Designing a nanobody against TsaE

The site considered here, on the tRNA threonylcarbamoyladenosine biosynthesis protein TsaE from Paracoccaceae, posed a mixed chemical problem. Its helices were rich in alanine, which offers only a methyl group to pack against, and studded with arginines, whose long, charged side chains need polar partners or water. A binder had to accommodate both. Every structure and every effect on binding described below came from computation, and none was measured.

Target sequence: MPNINAESPELELAGVVELADDAATARIGAALGAALAPGDAALLLGSLGAGKTALARAAIAARLRMAGRPPEDIPSPTFTLIQVYEADAPIWHADLYRLDGEDEVLELGLDEAFADAIVFVEWPEKLGALAPTRRLELSLTAPAKGGRRLDWRGKGGGWGRVAAVLERAS

Starting nanobody: QVQLAESGGGLVQPGGSLRLSCSASGGDIDFIFGGWYRQAPGKQRELVASILDVVDEITNYADSVKGRFTISRDNVEKRVYLEMNNLKPEDTAVYYCNAGYGVDDYWGQGTQVTVSS

The predicted pose of the binder on its target:
Amino acid sequence: MPNINAESPELELAGVVELADDAATARIGAALGAALAPGDAALLLGSLGAGKTALARAAIAARLRMAGRPPEDIPSPTFTLIQVYEADAPIWHADLYRLDGEDEVLELGLDEAFADAIVFVEWPEKLGALAPTRRLELSLTAPAKGGRRLDWRGKGGGWGRVAAVLERAS
Amino acid sequence: QVQLAESGGGLVQPGGSLRLSCSASGGDIDFIFGGWYRQAPGKQRELVASILDVVDEITNYADSVKGRFTISRDNVEKRVYLEMNNLKPEDTAVYYCNAGYGVDDYWGQGTQVTVSS
């Protein structure tokens, strides 16, 4: 019998999107907001000022609009740590920059949110062992020429729709 | 400075049709997200139809207008339309165009639609 499992590593999907300006960030954010589903976690990596918050806020705004929700403010969660929105499903936006360890992460309720909500996490390095094994990693960098570069990777299964959307929205 | 302008409203008999148009000026809005809302006197503003057009076109309609109203977008002319067919007195309202751009929402000033015998 052929070893079908030997081809499983090629199922991890990844790509690059160039975000030349704010319009590109808004466009890719809207594509993400439309494509993510409850139980999906999007982990945003990158330095301060790399565009993580802007991308997450654009995705949340698009999902809220799709659900017919009245316009609402989508503030940065840097100081509140967590912002929760009710679209067609719950959306959590977390910024873990100020946390010191995993015990504080558990106190926020993120482990339960990963199961039932669409979750955006900035500074996911603070999750440590609590990071979901199935996740979308979104790494943002700021090239010297300007704009942003988004390197994305789907860890675990179930990222085909999101990958197709990111590739086509580019 | 982005500005939205609605047109195409008016007085129409029940069963009639109208086509609303919305244009954008003063910015780089191309209606990636476009919406039509309406507000009748004494009522809250409600979503009528929306269109998200990034990869595939995703449209949503209020139950009360499904099958009668069609939202569409013109990327070249930077316009959003609402084709309204089989109009009913309950559709009487001020109709507002909405564009979403990142976290910002823009609104037109509204156009009156009156459905009356």
């Amino acid at each position: 019998m052929p070893n079908i499992n030997a081809e499983s590593p090629e199922l991890e999907l990844a790509g690059v999107v160039e975000l030349a300006d704010d319009a590109a960030t808004a466009r890719i954010g809207a594509a993400l907001g439309a494509a993510l589903a409850p139980g999906d976690a999007a982990l945003l990596l990158g330095s301060l000022g790399a565009g993580k918050t802007a991308l997450a806020r654009a995705a949340i705004a698009a999902r809220l609009r799709m659900a017919g929700r009245p316009p609402e403010d989508i503030p940065s969660p840097t100081f509140t740590l967590i912002q929760v929105y009710e679209a067609d499903a719950p959306i959590w936006h977390a910024d873990l920059y100020r946390l010191d360890g995993e015990d504080e992460v558990l106190e926020l309720g993120l482990d339960e949110a990963f199961a039932d909500a669409i979750v955006f996490v900035e500074w996911p390095e603070k999750l440590g062992a609590l990071a979901p094994t199935r996740r979308l990693e979104l790494s943002l960098t700021a090239p010297a020429k300007g704009g942003r570069r988004l390197d994305w990777r789907g860890k675990g299964g179930g990222w085909g729709r999101v990958a197709a959307v990111l590739e086509r929205a580019s | 400075q982005v500005q939205l302008a609605e047109s195409g409203g008016g007085l129409v008999q029940p069963g009639g049709s109208l086509r609303l148009s919305c244009s954008a000026s003063g910015g780089d809005i191309d209606f990636i997200f476009g919406g039509w809302y309406r507000q009748a006197p004494g009522k809250q503003r409600e979503l009528v139809a929306s269109i998200l057009d990034v990869v595939d076109e995703i449209t949503n309609y209020a139950d009360s207008v499904k099958g009668r109203f069609t939202i569409s977008r013109d990327n070249v002319e930077k316009r959003v339309y609402l084709e309204m067919n089989n109009l009913k007195p309950e559709d009487t309202a001020v109709y507002y165009c909405n564009a979403g751009y990142g976290v910002d929402d823009y609104w037109g000033q509204g156009t009156q639609v009156t459905v009356s015998s």

Residues are numbered sequentially along each chain, not by an antibody scheme. At the start, the binder's CDR3 loop held target Arg65 through backbone hydrogen bonds from Gly102 and Asp104 and a salt bridge from Asp105. In CDR2, Val54 and Val55 lay against the target's helices, and Asp56 paired with target Arg168. Each trial modified the best design so far, called the reference, and was compared with it.

1. Gly102Ser, in CDR3, was predicted to be harmful. Serine kept the backbone hydrogen bond that glycine had made to target Arg65, so the contacts did not explain the loss.

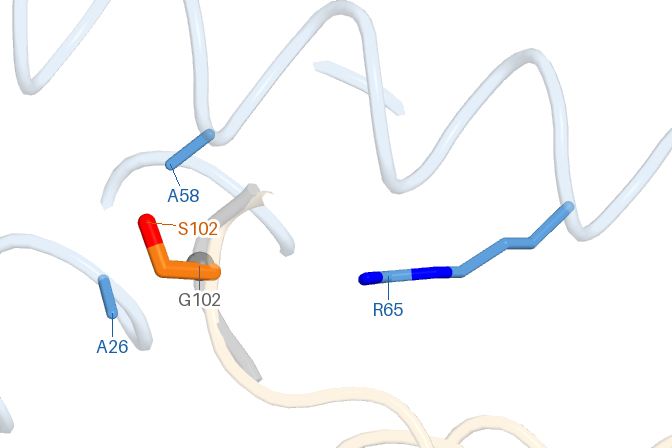
Gly102Ser, with the old side chain in gray, the new one in orange, and target Ala26, Ala58 and Arg65 in blue. Here and below, any dashes link polar atoms that lie close in one sampled model; only those that persist from model to model count as bonds in the text.

2. With Gly100Ala, also in CDR3, the modelled interface deteriorated. Glycine had only grazed target Arg65, whereas alanine packed against it. The added methyl group may have crowded an arginine already held by several binder groups.

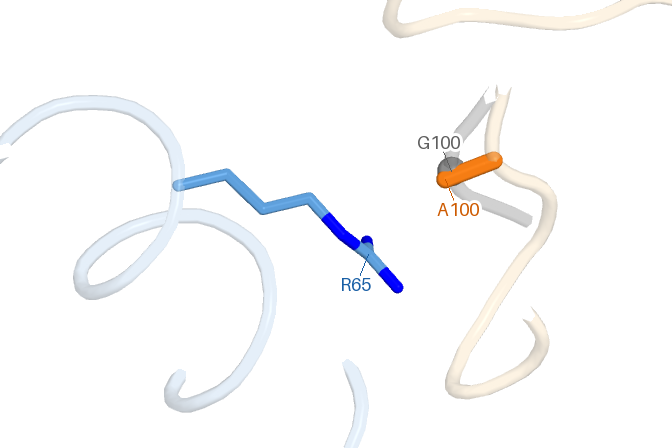
Gly100Ala beside target Arg65.

3. Tyr101Phe made the nanobody more likely to bind, by the model, and was carried forward. This CDR3 ring had rested on target Ala23, and without its hydroxyl it reached Ala26 too. A wholly nonpolar side chain plausibly suited these two methyl groups better.

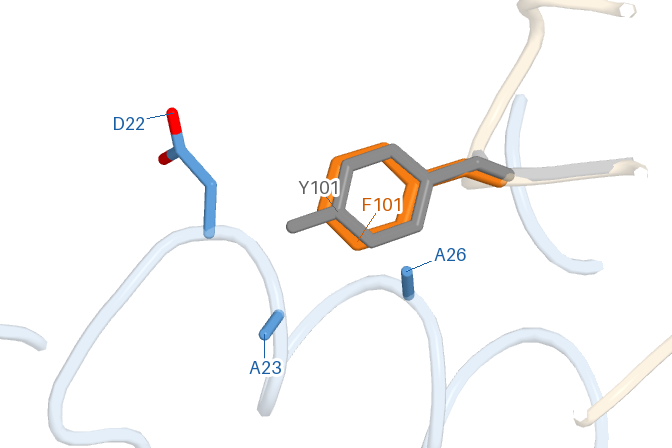
Tyr101Phe near target Asp22, Ala23 and Ala26.

4. Phe101Val improved the modelled interface and gave the new reference. Valine gave up the ring's packing and merely brushed target Ala26 and Arg65, while the binder's framework gained contacts, Leu47 with target Gly68 and Trp107 with target Pro71. A smaller nonpolar residue may have let the rest of the binder settle better.

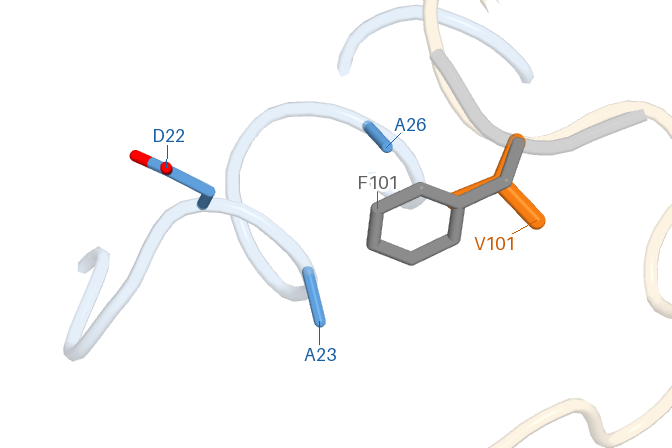
Phe101Val near target Asp22, Ala23 and Ala26.

5. Ile32Arg and Phe33His in CDR1, with Val103Trp and Asp105Asn in CDR3, were predicted to be very harmful. The first three positions had packed against target Arg27, Arg65 and Arg57, respectively, and Asp105 had paired with Arg65. The variant could not be placed reliably. Adding a positive charge and removing a negative one near arginines was a possible cause, but no substitution could be singled out.

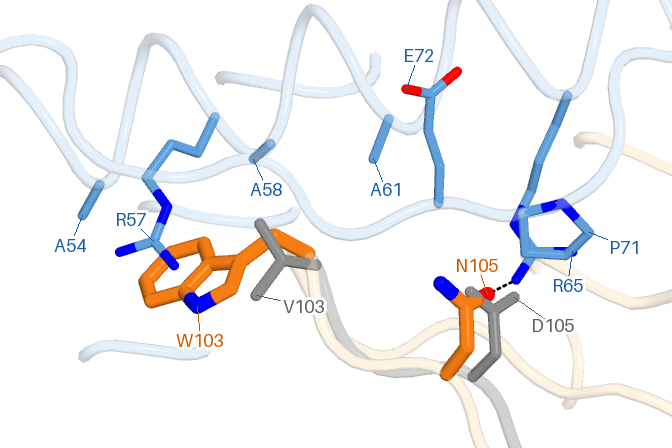
Val103Trp and Asp105Asn with target Arg57, Arg65 and Pro71.

6. Val54Ala, in CDR2, was predicted to be helpful and was kept. Valine had touched target Arg27 and Ala31 and made a backbone hydrogen bond to Arg27, whereas alanine retained only the Ala31 contact. However, binder Ile32 now reached target Ala26, Tyr37 met target Pro70, and Asp53 lay against target Arg27, although Trp107 left target Pro71. Trimming one side chain apparently let others approach.

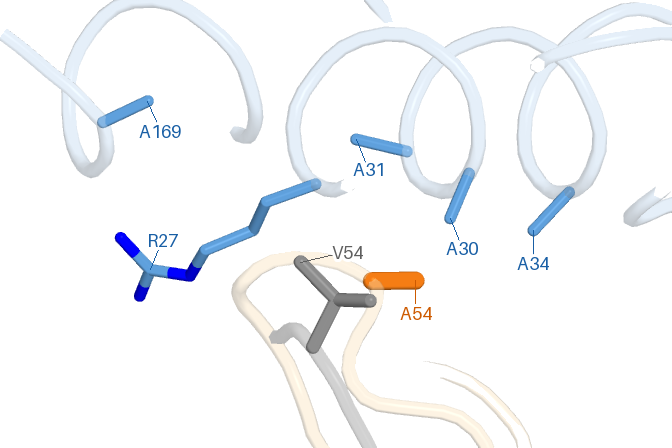
Val54Ala among target Arg27, Ala30 and Ala31.

7. After Ile32Thr, in CDR1, the nanobody was much less likely to bind, by the model. Isoleucine had covered target Ala26 and Arg27, but the smaller, more polar threonine reached only Arg27. Binder Asp53 also lost its packing and salt bridge with that arginine, and Tyr37 left target Pro70. New contacts from binder Val55 and Trp107, to target Ala164 and Pro71, evidently did not compensate.

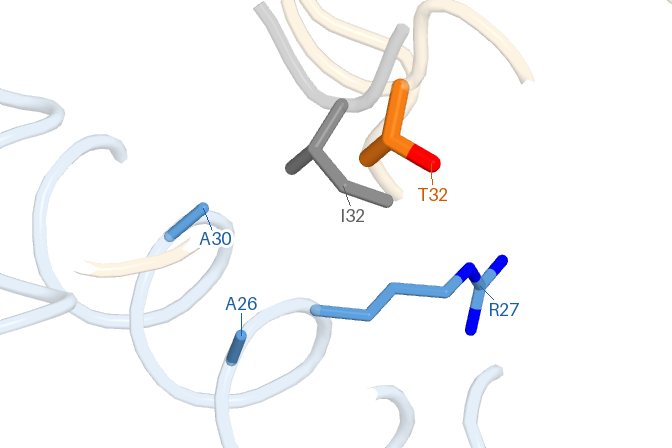
Ile32Thr beside target Ala26, Arg27 and Ala30.

8. Asp53Thr, in CDR2, was predicted to be harmless but no help, and the reference stood. The salt bridge and packing with target Arg27 gave way to a glancing touch, and binder Ile32 and Leu52 lost contact with target Ala26 and Ala30, respectively. Binder Ala54 perhaps made up the difference by packing against target Arg27 and Ala30 and forming a backbone hydrogen bond to the arginine.

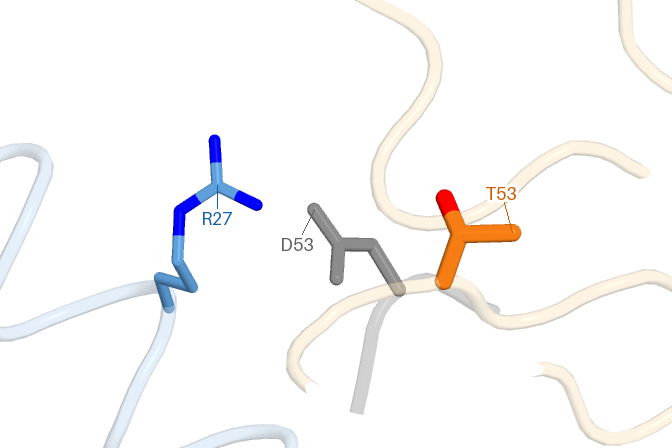
Asp53Thr beside target Arg27.

9. Gly102Ser, tried on the current reference, left the modelled interface about as good as before and was not kept. The backbone hydrogen bond to target Arg65 persisted, while binder Asp105 gained packing with target Pro71 and Tyr37 lost it with target Pro70. The penalty seen in trial 1 thus seemed to depend on the surrounding sequence.

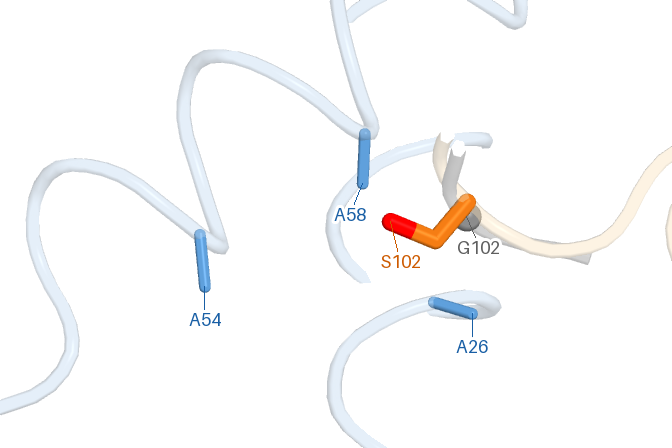
Gly102Ser near target Ala26, Ala54 and Ala58.

10. With Ile32Lys, Asp56Glu, Ile58Pro and Gly100Asn, spread over all three CDRs, the modelled interface deteriorated sharply. In the reference, Ile32 had packed against target Ala26 and Arg27, Asp56 had paired with target Arg168, and the other two had made only marginal contact. No dependable pose emerged. Lysine beside an arginine, or proline constraining the CDR2 backbone, could have contributed, but their effects were not separated.

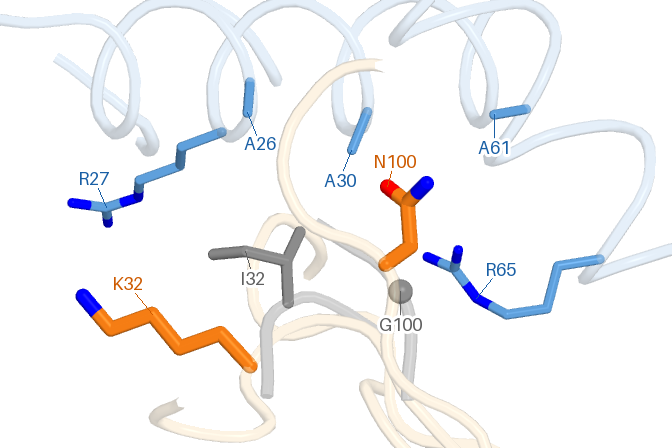
Gly100Asn and Ile32Lys with target Ala26, Arg27 and Arg65.

11. Asp53Gln, Val55Trp, Gly100Gln and Gly102Glu made binding far less likely, by the model, and left the new contacts uncertain. The set removed a charge paired with target Arg27 and replaced two glycines beside target Arg65. It also put a bulky ring where valine had fitted against target Arg27, Val165, Arg168 and Ala169. Crowding was a reasonable but untested explanation.

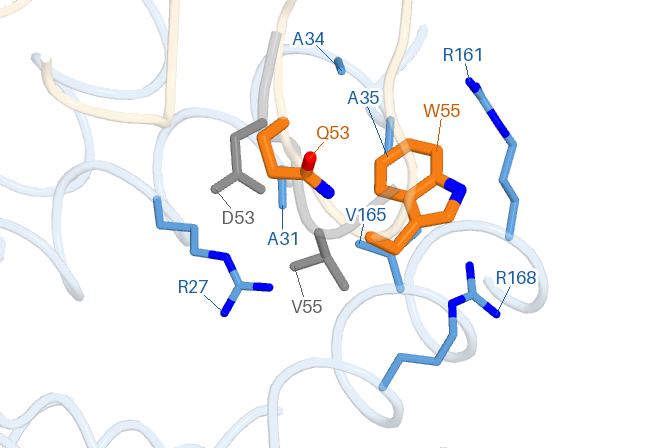
Val55Trp and Asp53Gln laid onto the reference pose, near target Arg27, Val165 and Arg168.

12. Ile32Thr, Gly34Tyr, Asp53Thr and Gly102Ser together improved the modelled interface, and all four were carried forward. Binder Thr32 packed against target Arg27 and Ala30 instead of Ala26 and Arg27, Thr53 gave up the salt bridge, and Ser102 kept the backbone bond to target Arg65. Binder Phe33 gained target Met66 and binder Ala54 gained target Arg27 and Ala30, while Leu52 left target Ala30 and Met66. Position 34, in CDR1, made no stable target contact before or after. Since the other three substitutions had not helped singly, tyrosine may have reshaped the loops indirectly, but it was never tested alone.

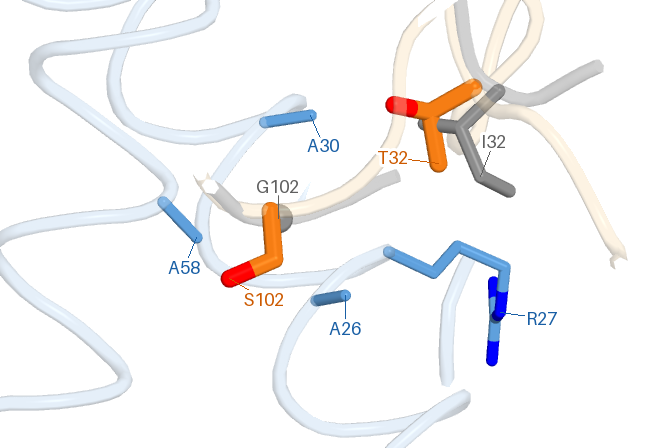
Ile32Thr and Gly102Ser with target Ala26, Arg27, Ala30 and Ala58.

13. Gly100Leu was predicted to be harmful. Where glycine had scarcely met target Arg65, leucine packed against both it and target Ala61, and binder Leu52 and Trp107 also gained contacts. Yet binder Ser102 and Asp104 lost their backbone hydrogen bonds to Arg65, and Tyr37 left target Pro70. As with alanine in trial 2, a side chain here probably disturbed the fit of CDR3 around the arginine.

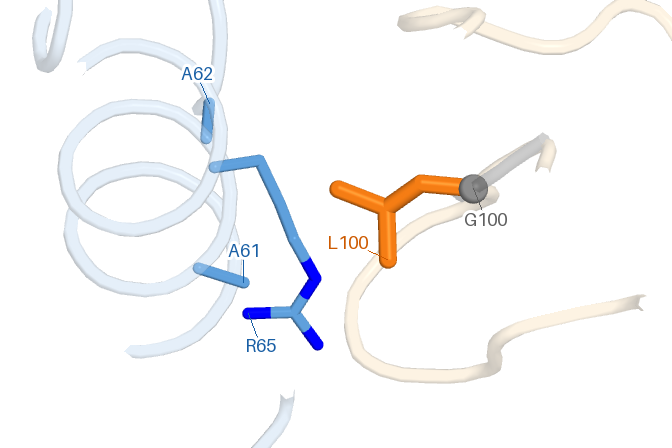
Gly100Leu beside target Ala61, Ala62 and Arg65.

14. Phe33Leu, Ile58Leu, Val103Thr and Asp104Ser left the nanobody far less likely to bind, by the model. Phe33 had lain against target Arg65 and Met66, and Val103 against target Arg57 and Ile74. Asp104 had bonded to Arg65 through its backbone, and Ile58 had hardly touched the target. Losing an aromatic face and making a nonpolar contact polar might have mattered, but without a reliable pose the cause remained open.

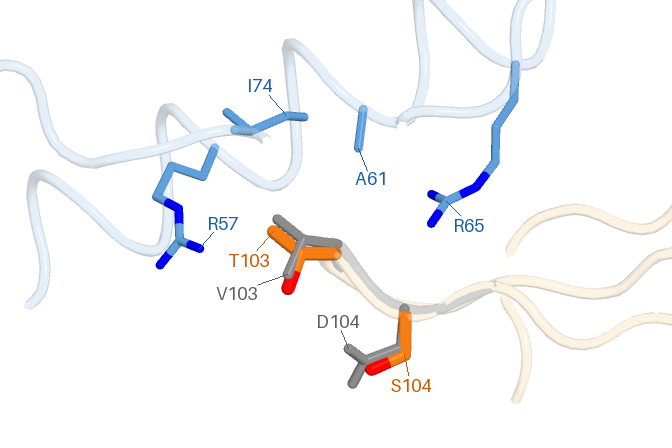
Val103Thr and Asp104Ser laid onto the reference pose, near target Arg57, Arg65 and Ile74.

15. Gly100Lys, Val101His, Ser102Thr and Val103Ile, consecutive in CDR3, were predicted to be severely harmful. This stretch had bonded to target Arg65 and packed against target Arg57 and Ile74, but the variant found no convincing placement. Every residue grew, and lysine brought positive charge near Arg65, so both bulk and repulsion were possible causes.

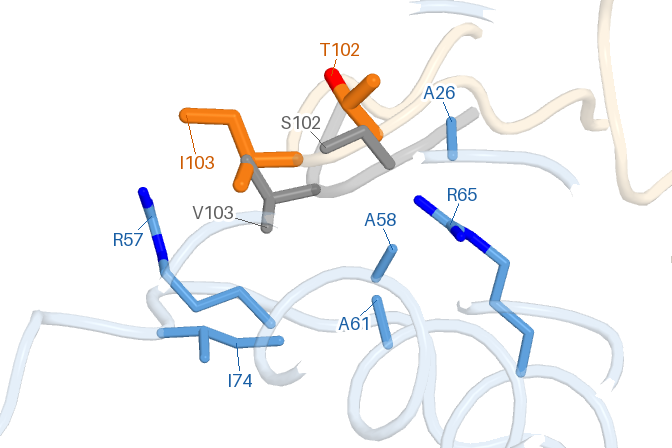
Val103Ile and Ser102Thr laid onto the reference pose, near target Arg57, Arg65 and Ile74.

16. Ser102Gly made no appreciable difference to predicted binding, and serine stayed. Both residues formed the backbone hydrogen bond to target Arg65, suggesting that the serine side chain had added little in trial 12.

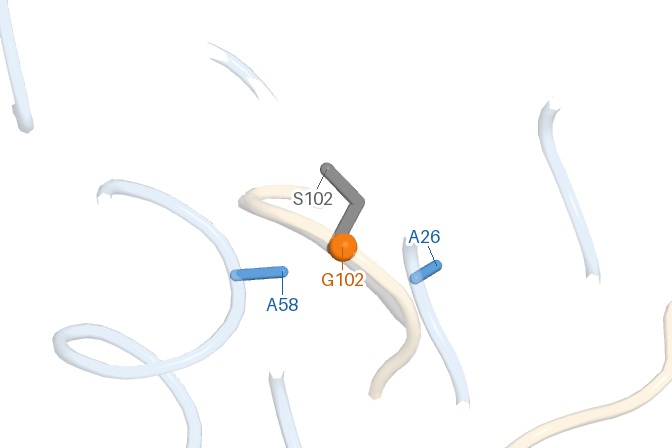
Ser102Gly near target Ala26 and Ala58.

The best design was that of trial 12, which differed from the start by Ile32Thr, Gly34Tyr, Asp53Thr, Val54Ala, Tyr101Val and Gly102Ser. By the model, it was far more likely to bind than the starting nanobody, and its interface was predicted with confidence.

Final nanobody: QVQLAESGGGLVQPGGSLRLSCSASGGDIDFTFYGWYRQAPGKQRELVASILTAVDEITNYADSVKGRFTISRDNVEKRVYLEMNNLKPEDTAVYYCNAGVSVDDYWGQGTQVTVSS

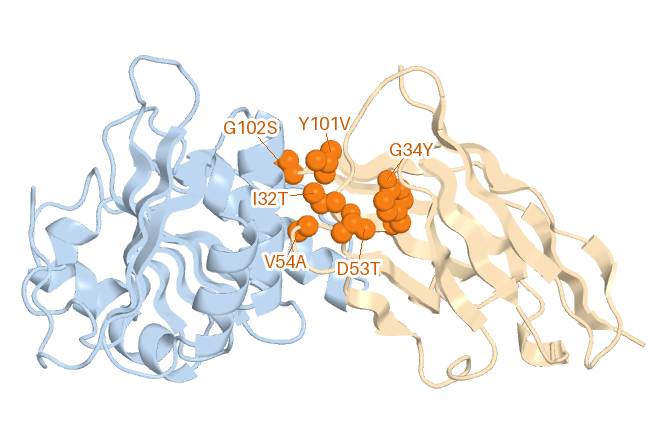
The final complex, with the target in pale blue, the binder in pale orange, and side chains that differ from the start as orange spheres.

The predictions favored a binder that surrounded target Arg65, with backbone hydrogen bonds from positions 102 and 104, a carboxylate at 105 and an aromatic ring at 33. The best design also kept Asp56 paired with target Arg168, and compact nonpolar valines at 55 and 103. The side chains at 33, 55, 56, 103 and 105 were changed only in groups, so their individual importance remained an inference. Framework Tyr37, Leu47 and Trp107 covered the target loop at Gly68 and Pro70.

Single substitutions favored small binder residues facing the helices: alanine at 54, valine at 101 and glycine at 100. Position 102 eventually accepted glycine or serine, and 53 did not need its charge. Position 32 favored isoleucine over threonine unless Tyr34, Thr53 and Ser102 came with the change. The predictions argued against adding a side chain at 100, against combinations that brought bulk or positive charge toward the target's arginines, and against gaining packing at the cost of the hydrogen bonds to target Arg65.